Side-chain swaps in a minibinder for phosphopantetheine adenylyltransferase

The target was phosphopantetheine adenylyltransferase from Eubacteriales.

Target sequence: MKIGIYPGSFAPITKGHMDIILRASKLVDKLIIALLYNPAKTDMQFSVEDRLHMMHLATSDIGNVIVDSHSGLLVEYIQNKNIDLIIKGIRNSTDFEYEAQMAVINKKLHGNIETIFLLSSPEYTLLSSSVVRELIHFGGNIEEFVPKQIITTLHSLQKY

Starting binder: MSEKDRIVQEIIRLEIEYLRAEQAGDREAAEKAFREIEEALERLRGIDPELAEFIEASQEDYM

Backbone model:
């Protein structure tokens, strides 16, 4: 059984994340989408609970996707869960140069882990959670950028 | 080697220091490394803001 992890802050989960999740889910037996967070960084617009809820909503129809969270280092999580693969999305060669060095570091720290890189689909190379948060701040339309399953949730969170 | 490349290498070195400090339970060293990473990201943001944003987001995947 091959278990993959796709780590991220998912603040919020976007169609760019879903593109990678759907493609990665076909490469492994189980895919953990893991919200990794540092509790010392507390000024995020979306709480851990709200982000997990939206991750569940967005992935509920994908049978081999598991939503989880971890406060701590990625390598600690990997050791506790018998994970085989790290999945990373990259947009271009500059992203790859940074991430390849991090993959070497992670393999040194956890000797049985491999990192797989998936190129972002062209329509999502400029999409990020920060773009979505900015659109929300200015009252822009987010329907093209986030899974439809989370739109109502995002609108209700704006009231606060 | 460009200034952008030097800053990215500095960030990676500091990230290794952070990971080692965290694994050793050395709070003071981890906090120092984290502050230095933030300073290097600010310098990178002045040169290549899209790369700085990518690196900052990617750090949340590891740290």
């Amino acid at each position: 059984m091959k278990i993959g992890i796709y780590p991220g802050s998912f603040a919020p989960i976007t169609k760019g994340h879903m593109d990678i999740i759907l493609r990665a889910s076909k490469l492994v037996d189980k895919l953990i989408i893991a919200l990794l967070y540092n509790p010392a960084k507390t000024d995020m617009q979306f709480s851990v609970e709200d982000r997990l809820h939206m991750m569940h909503l967005a992935t509920s129809d994908i049978g081999n996707v598991i939503v989880d969270s971890h406060s701590g280092l990625l390598v600690e999580y990997i050791q506790n869960k018998n994970i085989d693969l790290i999945i990373k999305g990259i947009r271009n060669s500059t992203d790859f140069e940074y991430e390849a060095q991090m993959a070497v570091i992670n393999k040194k720290l956890h000797g049985n882990i491999e990192t797989i890189f998936l190129l972002s689909s062209p329509e999502y190379t400029l999409l990020s959670s920060s773009v979505v948060r900015e659109l929300i701040h200015f009252g822009g339309n987010i329907e093209e950028f986030v899974p439809k399953q989370i739109i109502t949730t995002l609108h209700s969170l704006q009231k606060y | 080697m460009s200034e952008k490349d030097r800053i990215v290498q500095e960030i990676i070195r500091l990230e290794i220091e952070y990971l080692r400090a965290e694994q050793a339970g050395d709070r003071e060293a981890a906090e120092k490394a984290f502050r230095e990473i933030e300073e290097a990201l600010e310098r990178l943001r002045g040169i290549d803001p899209e790369l700085a944003e990518f690196i900052e987001a990617s750090q949340e995947d590891y740290m």

Nothing here was measured; every structure and outcome is a computed prediction.

Step 1. In this model, the binder swaps E15→L and E53→S appeared to leave it far worse at binding. E15, on helix 1, had packed against and hydrogen-bonded to target Y98, while E53, on helix 3, had bonded to target S130. The variant could not be placed reliably, so neither swap could be singled out. The starting design remained the parent, the best design so far.

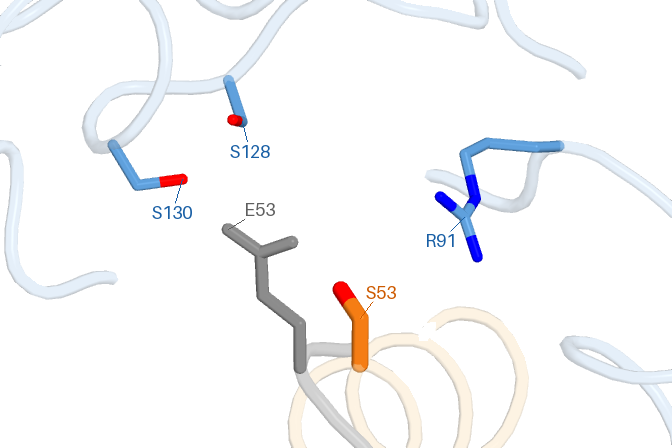
E53→S near target R91, S128 and S130, with the variant laid onto the parent's pose (old side chain gray, new one orange, target residues blue). Here and below, any dashes link polar atoms that lie close in one sampled model; a bond that most other predictions lack is treated as absent in the text.

Step 2. For F34→L, E53→D, E60→D and D61→H, predicted binding moved in no clear direction, and the parent stayed. Binder H61 kept the packing on target P7 and replaced a salt bridge to target K88 with a hydrogen bond. The shorter D53 lost target S130, D60 gained a salt bridge to target K41, and L34 only grazed the surface. These changes may have offset one another.

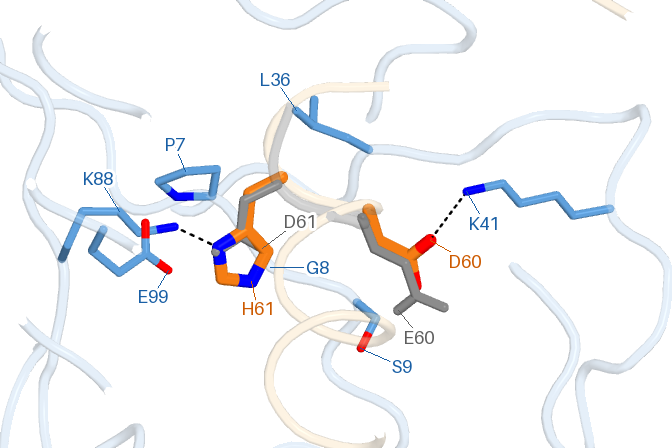
D61→H and E60→D among target P7, G8, S9, L36, K41, K88 and E99.

Step 3. The computed binding outcome for V8→K, compared with the parent, was a loss, and the swap was dropped. The helix 1 valine had only brushed target Y98, whereas lysine formed a salt bridge with target E97. An exposed ion pair may not repay the cost of shedding water, but the contacts alone did not explain the decline.

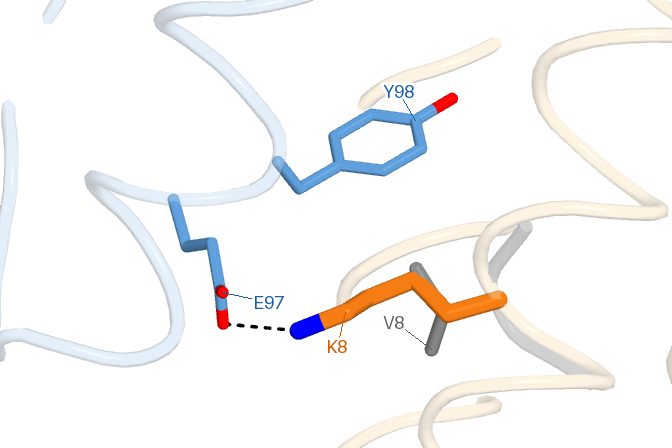
V8→K beside target E97 and Y98.

Step 4. I12→W and E15→I were predicted to render the binder less potent than the parent, and were discarded. Tryptophan extended position 12's packing from target Y98 and Q101 to M102 and I105, while I15 traded the hydrogen bond to target Y98 for contact with M102. Binder Q9 lost its bond to target Q101, and binder L51 left target T94. The added nonpolar contact apparently did not cover these losses.

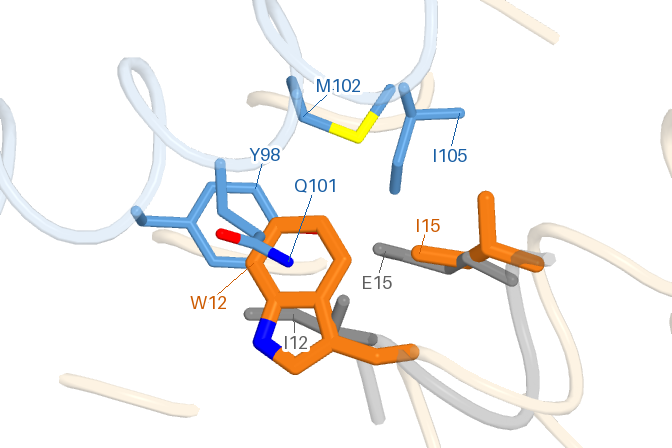
I12→W and E15→I with target Y98, Q101, M102 and I105.

Step 5. As modelled, L51→N appeared to make binding worse, so the parent stood. The helix 3 leucine had rested on target T94. With asparagine the binder took a different pose, in which N51 hydrogen-bonded to target H137 and lay against F138. This suggested that the leucine helped to hold the original arrangement.

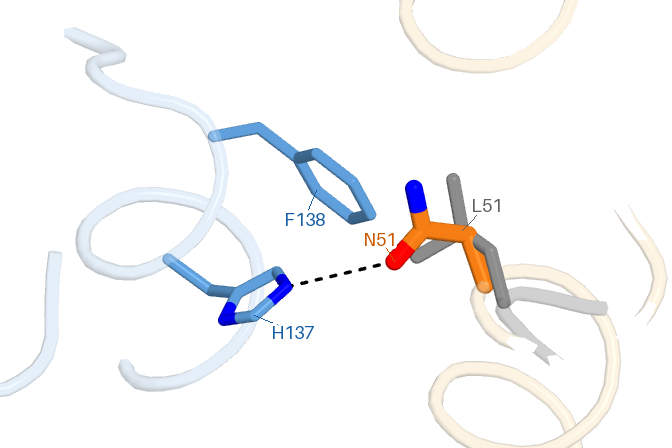
L51→N near target H137 and F138, with the parent laid onto the new pose.

Step 6. With I55→F, the direction of predicted binding was steeply downward, and isoleucine was retained. It had packed from helix 3 against target Y98, and the variant yielded no dependable pose. A rigid aromatic ring may have been too large for that space.

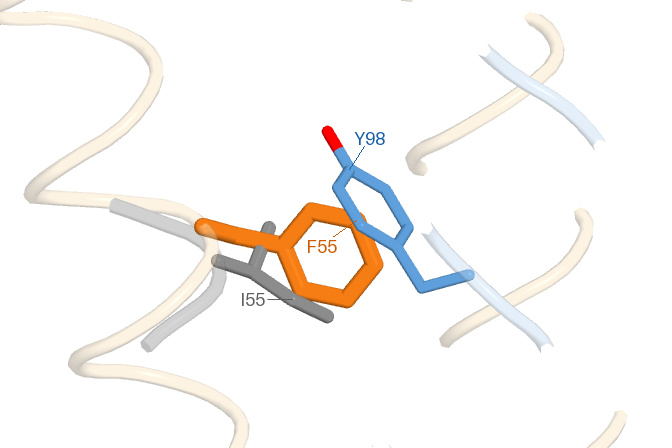
I55→F beside target Y98, with the variant laid onto the parent's pose.

Step 7. The expected binding outcome for I16→Y and F54→Y was a gain, and this variant became the parent. Binder F54 had lain against target R91, D95 and E99; Y54 packed on target D95 and Y98 and hydrogen-bonded to E99, a good partner for its hydroxyl. Binder position 16 moved from target I105 to L73 and L109. The pose shifted, bringing binder K4 and V8 to the target's E97–Q101 stretch while binder S58 and E60 lost hydrogen bonds. Either tyrosine, or both, could have supplied the benefit.

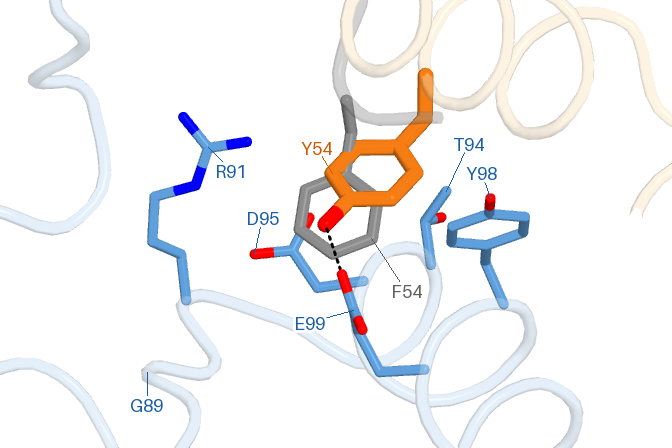
F54→Y among target G89, R91, T94, D95, Y98 and E99.

Step 8. Y16→W, Y18→F, Y54→R and E60→D made the binder less potent in the prediction, and none was kept. Binder W16 and F18 found packing around target L109 and L73 respectively, and D60 paired with target K41. R54, however, gave up the tyrosine's packing and its bond to target E99, and binder K4 and V8 lost their contacts as the pose shifted. Removing the ring at 54 was a plausible cause, though it was not tested alone.

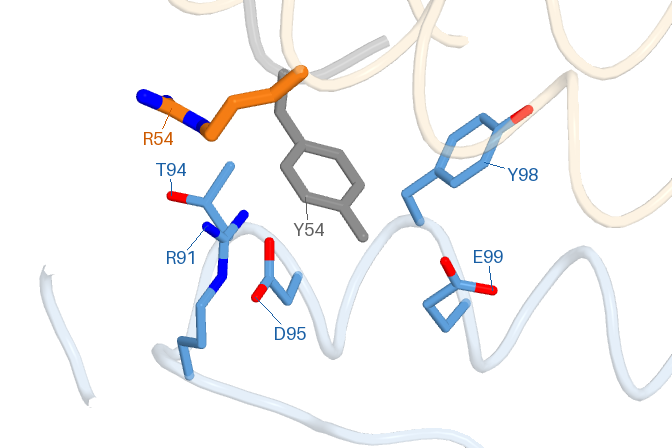
Y54→R with target R91, T94, D95, Y98 and E99.

Step 9. In this model, Q23→L appeared to leave the binder better at binding, and it was carried forward. The helix 1 glutamine had only skimmed target G72, L73 and E76, whereas leucine settled against target L73, V75 and L109. This lone swap probably worked by covering a hydrophobic patch that a polar amide matched poorly.

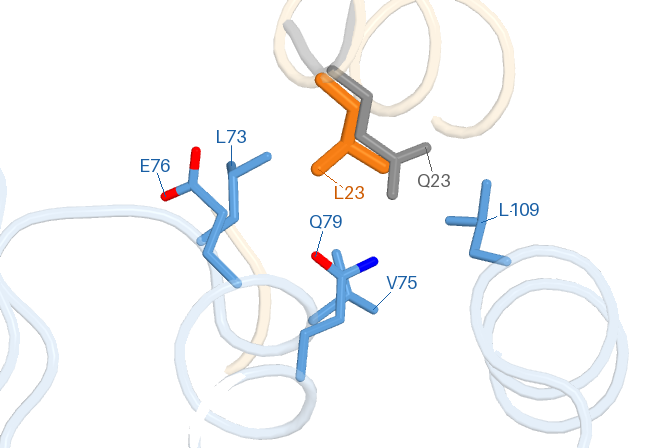
Q23→L near target L73, V75, E76, Q79 and L109, with the previous binder laid onto the new pose.

Step 10. For E15→R, I55→V, E60→N and D61→G, computed binding turned sharply downward, leaving the parent in place. Binder G61 had no side chain to pack on target P7 or pair with K88. R15 lost the hydrogen bond to target Y98, and N60 lost one to target S9 that the parent had regained, although V55 still met target Y98. The pose shifted, and the combined loss of polar anchors probably mattered.

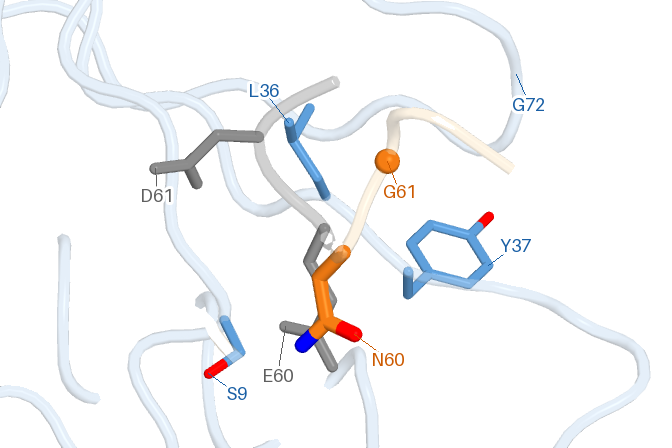
D61→G and E60→N near target S9, L36, Y37 and G72, with the parent laid onto the new pose.

Step 11. Against the parent, the predicted binding outcome for Q9→H was a large loss, and it was rejected. The helix 1 glutamine had hydrogen-bonded to target Q101. Histidine instead made a backbone hydrogen bond with that residue and packed on target I105, while binder E60 paired with target R133. These contacts did not explain so large a fall.

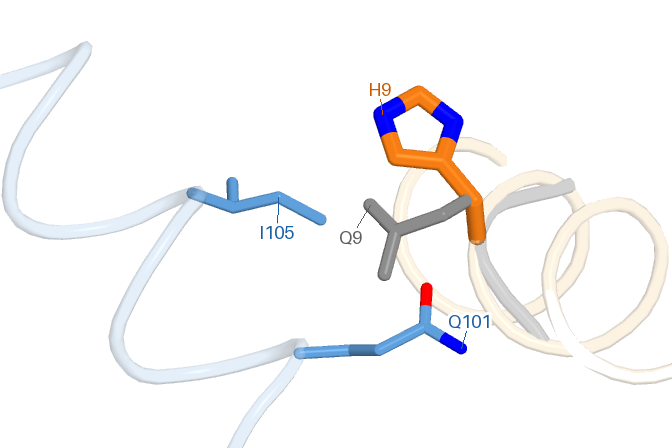
Q9→H beside target Q101 and I105, with the parent laid onto the new pose.

Step 12. I12→H and L19→T were expected to render the binder less potent, and were set aside. H12 spread onto target M102 and I105 as tryptophan had, and binder Q9 again lost its bond. T19 kept the leucine's partners, target L73 and L109. Both swaps put more polar groups against largely nonpolar surface, which may have been the cost.

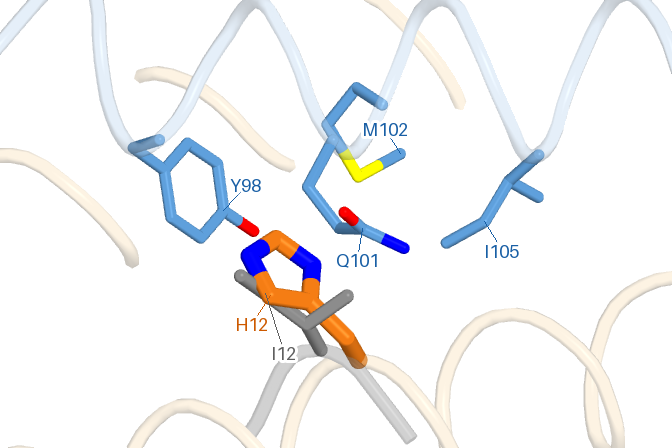
I12→H among target Y98, Q101, M102 and I105.

Step 13. As modelled, I12→V and E50→D appeared to leave binding no better or worse, and the parent was unchanged. The smaller valine still packed on target Y98 and Q101, and D50 scarcely reached target R91. Binder Q9 lost its bond to target Q101, while binder S58 gained one to target K88. The Q9 bond therefore seemed dispensable in this setting.

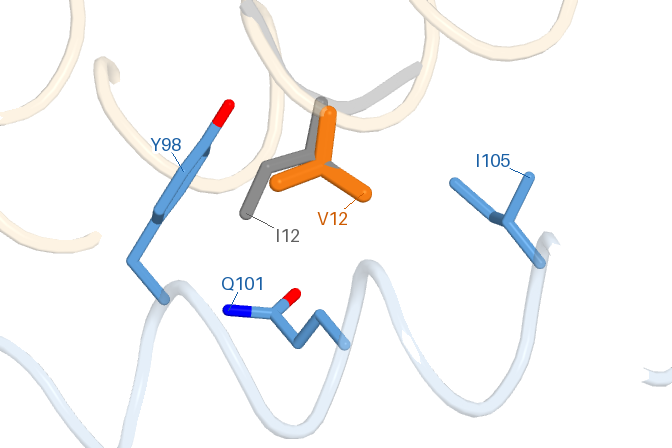
I12→V with target Y98, Q101 and I105.

Step 14. L23→N sent predicted binding far downward, so leucine stayed. Asparagine gave up the packing on target L73, V75 and L109 and made only glancing contact with target S71 and G72. Together with step 9, this suggested that the patch preferred a hydrocarbon to an amide of either length.

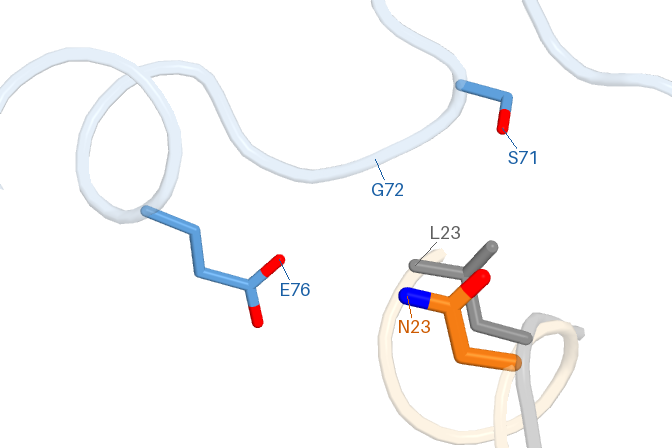
L23→N near target S71, G72 and E76, with the parent laid onto the new pose.

Step 15. The modelled binding outcome for Q9→S was a heavy loss, and the parent stood. Like histidine, serine replaced the glutamine's bond to target Q101 with a backbone one, and binder E60 again paired with target R133. Both a ring and a small polar group had thus fared badly here. Since step 13 had lost the same bond harmlessly, some other property of glutamine, perhaps its shape or helix preference, may have counted.

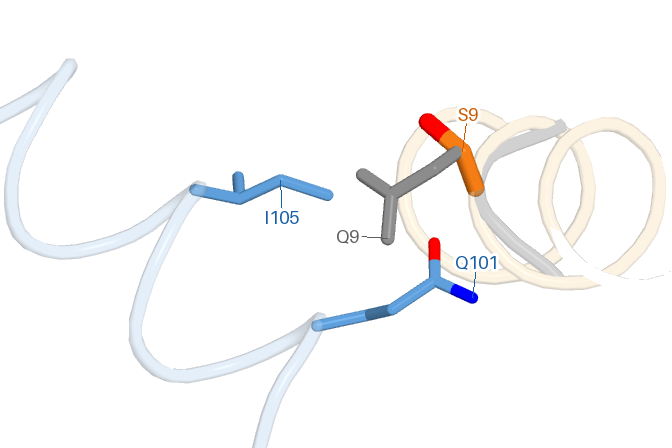
Q9→S beside target Q101 and I105, with the parent laid onto the new pose.

Step 16. D5→Q, I12→V, F34→Y and Q59→K were predicted to render the binder more potent, and all passed into the new parent. Binder V12 packed on target Y98, Q101, M102 and I105. Q5 and K59 merely brushed the target, and Y34 had no lasting contact. Binder Y54 gained a hydrogen bond to the backbone of target G89, S58 gained one to target K88, and E15 reached target M102, while Q9 lost its bond. Because valine had brought no net gain alongside E50→D, the credit could go only to the combination.

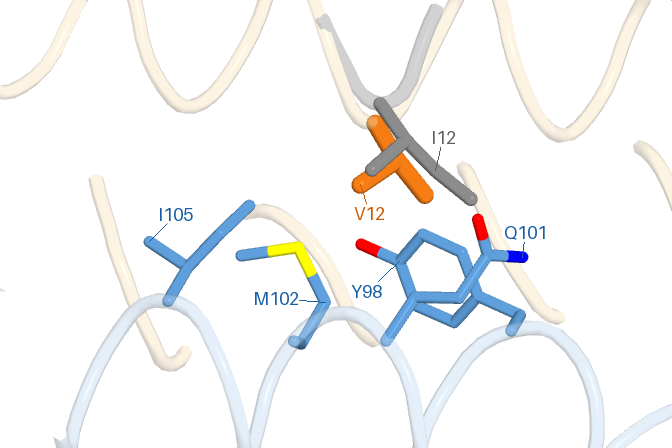
I12→V among target Y98, Q101, M102 and I105.

Step 17. In this model, R20→E appeared to leave binding about the same, and it was not adopted. The helix 1 arginine had lightly touched target L109, and glutamate found no regular partner. The position was probably too peripheral for a charge reversal to matter.

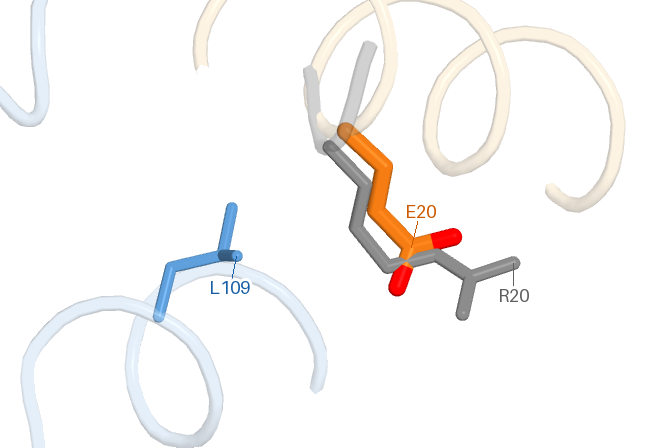
R20→E near target L109.

The best design overall came from step 16 and was predicted to bind far better than the start, with a confidently modelled interface. It carried D5→Q, I12→V, I16→Y, Q23→L, F34→Y, F54→Y and Q59→K.

Final binder: MSEKQRIVQEIVRLEYEYLRAELAGDREAAEKAYREIEEALERLRGIDPELAEYIEASKEDYM

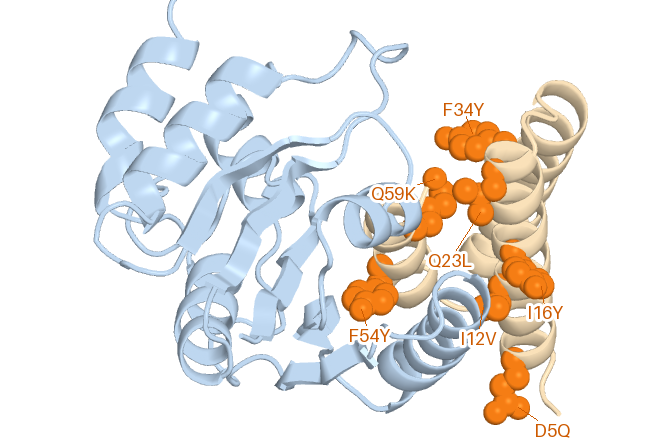
The final complex, with the target pale blue, the binder pale orange and side chains that differ from the start as orange spheres.

On binder helix 1, the predictions favored nonpolar cover for target L73, V75, I105 and L109, supplied by Y16, L19 and, most clearly, L23. Around target Y98 they favored valine or isoleucine at binder position 12 and a hydrogen-bonding glutamate at 15, although neither position was changed alone. They also strongly preferred glutamine to histidine or serine at 9, even though its bond was absent from the final model.

On binder helix 3, they favored L51 against target T94, I55 against target Y98, a tyrosine at 54 bonding to target G89 and E99, and a side chain at 61 able to engage target K88. Binder S58 bonded to target K88 and E99, and binder Y62 packed among target L74, K88, M102 and N106, but neither was varied. The swaps to avoid were amides at 23 or 51, phenylalanine at 55 and lysine at 8. Combined swaps cast less certain doubt on rings at 12, threonine at 19, arginine at 54 and glycine at 61.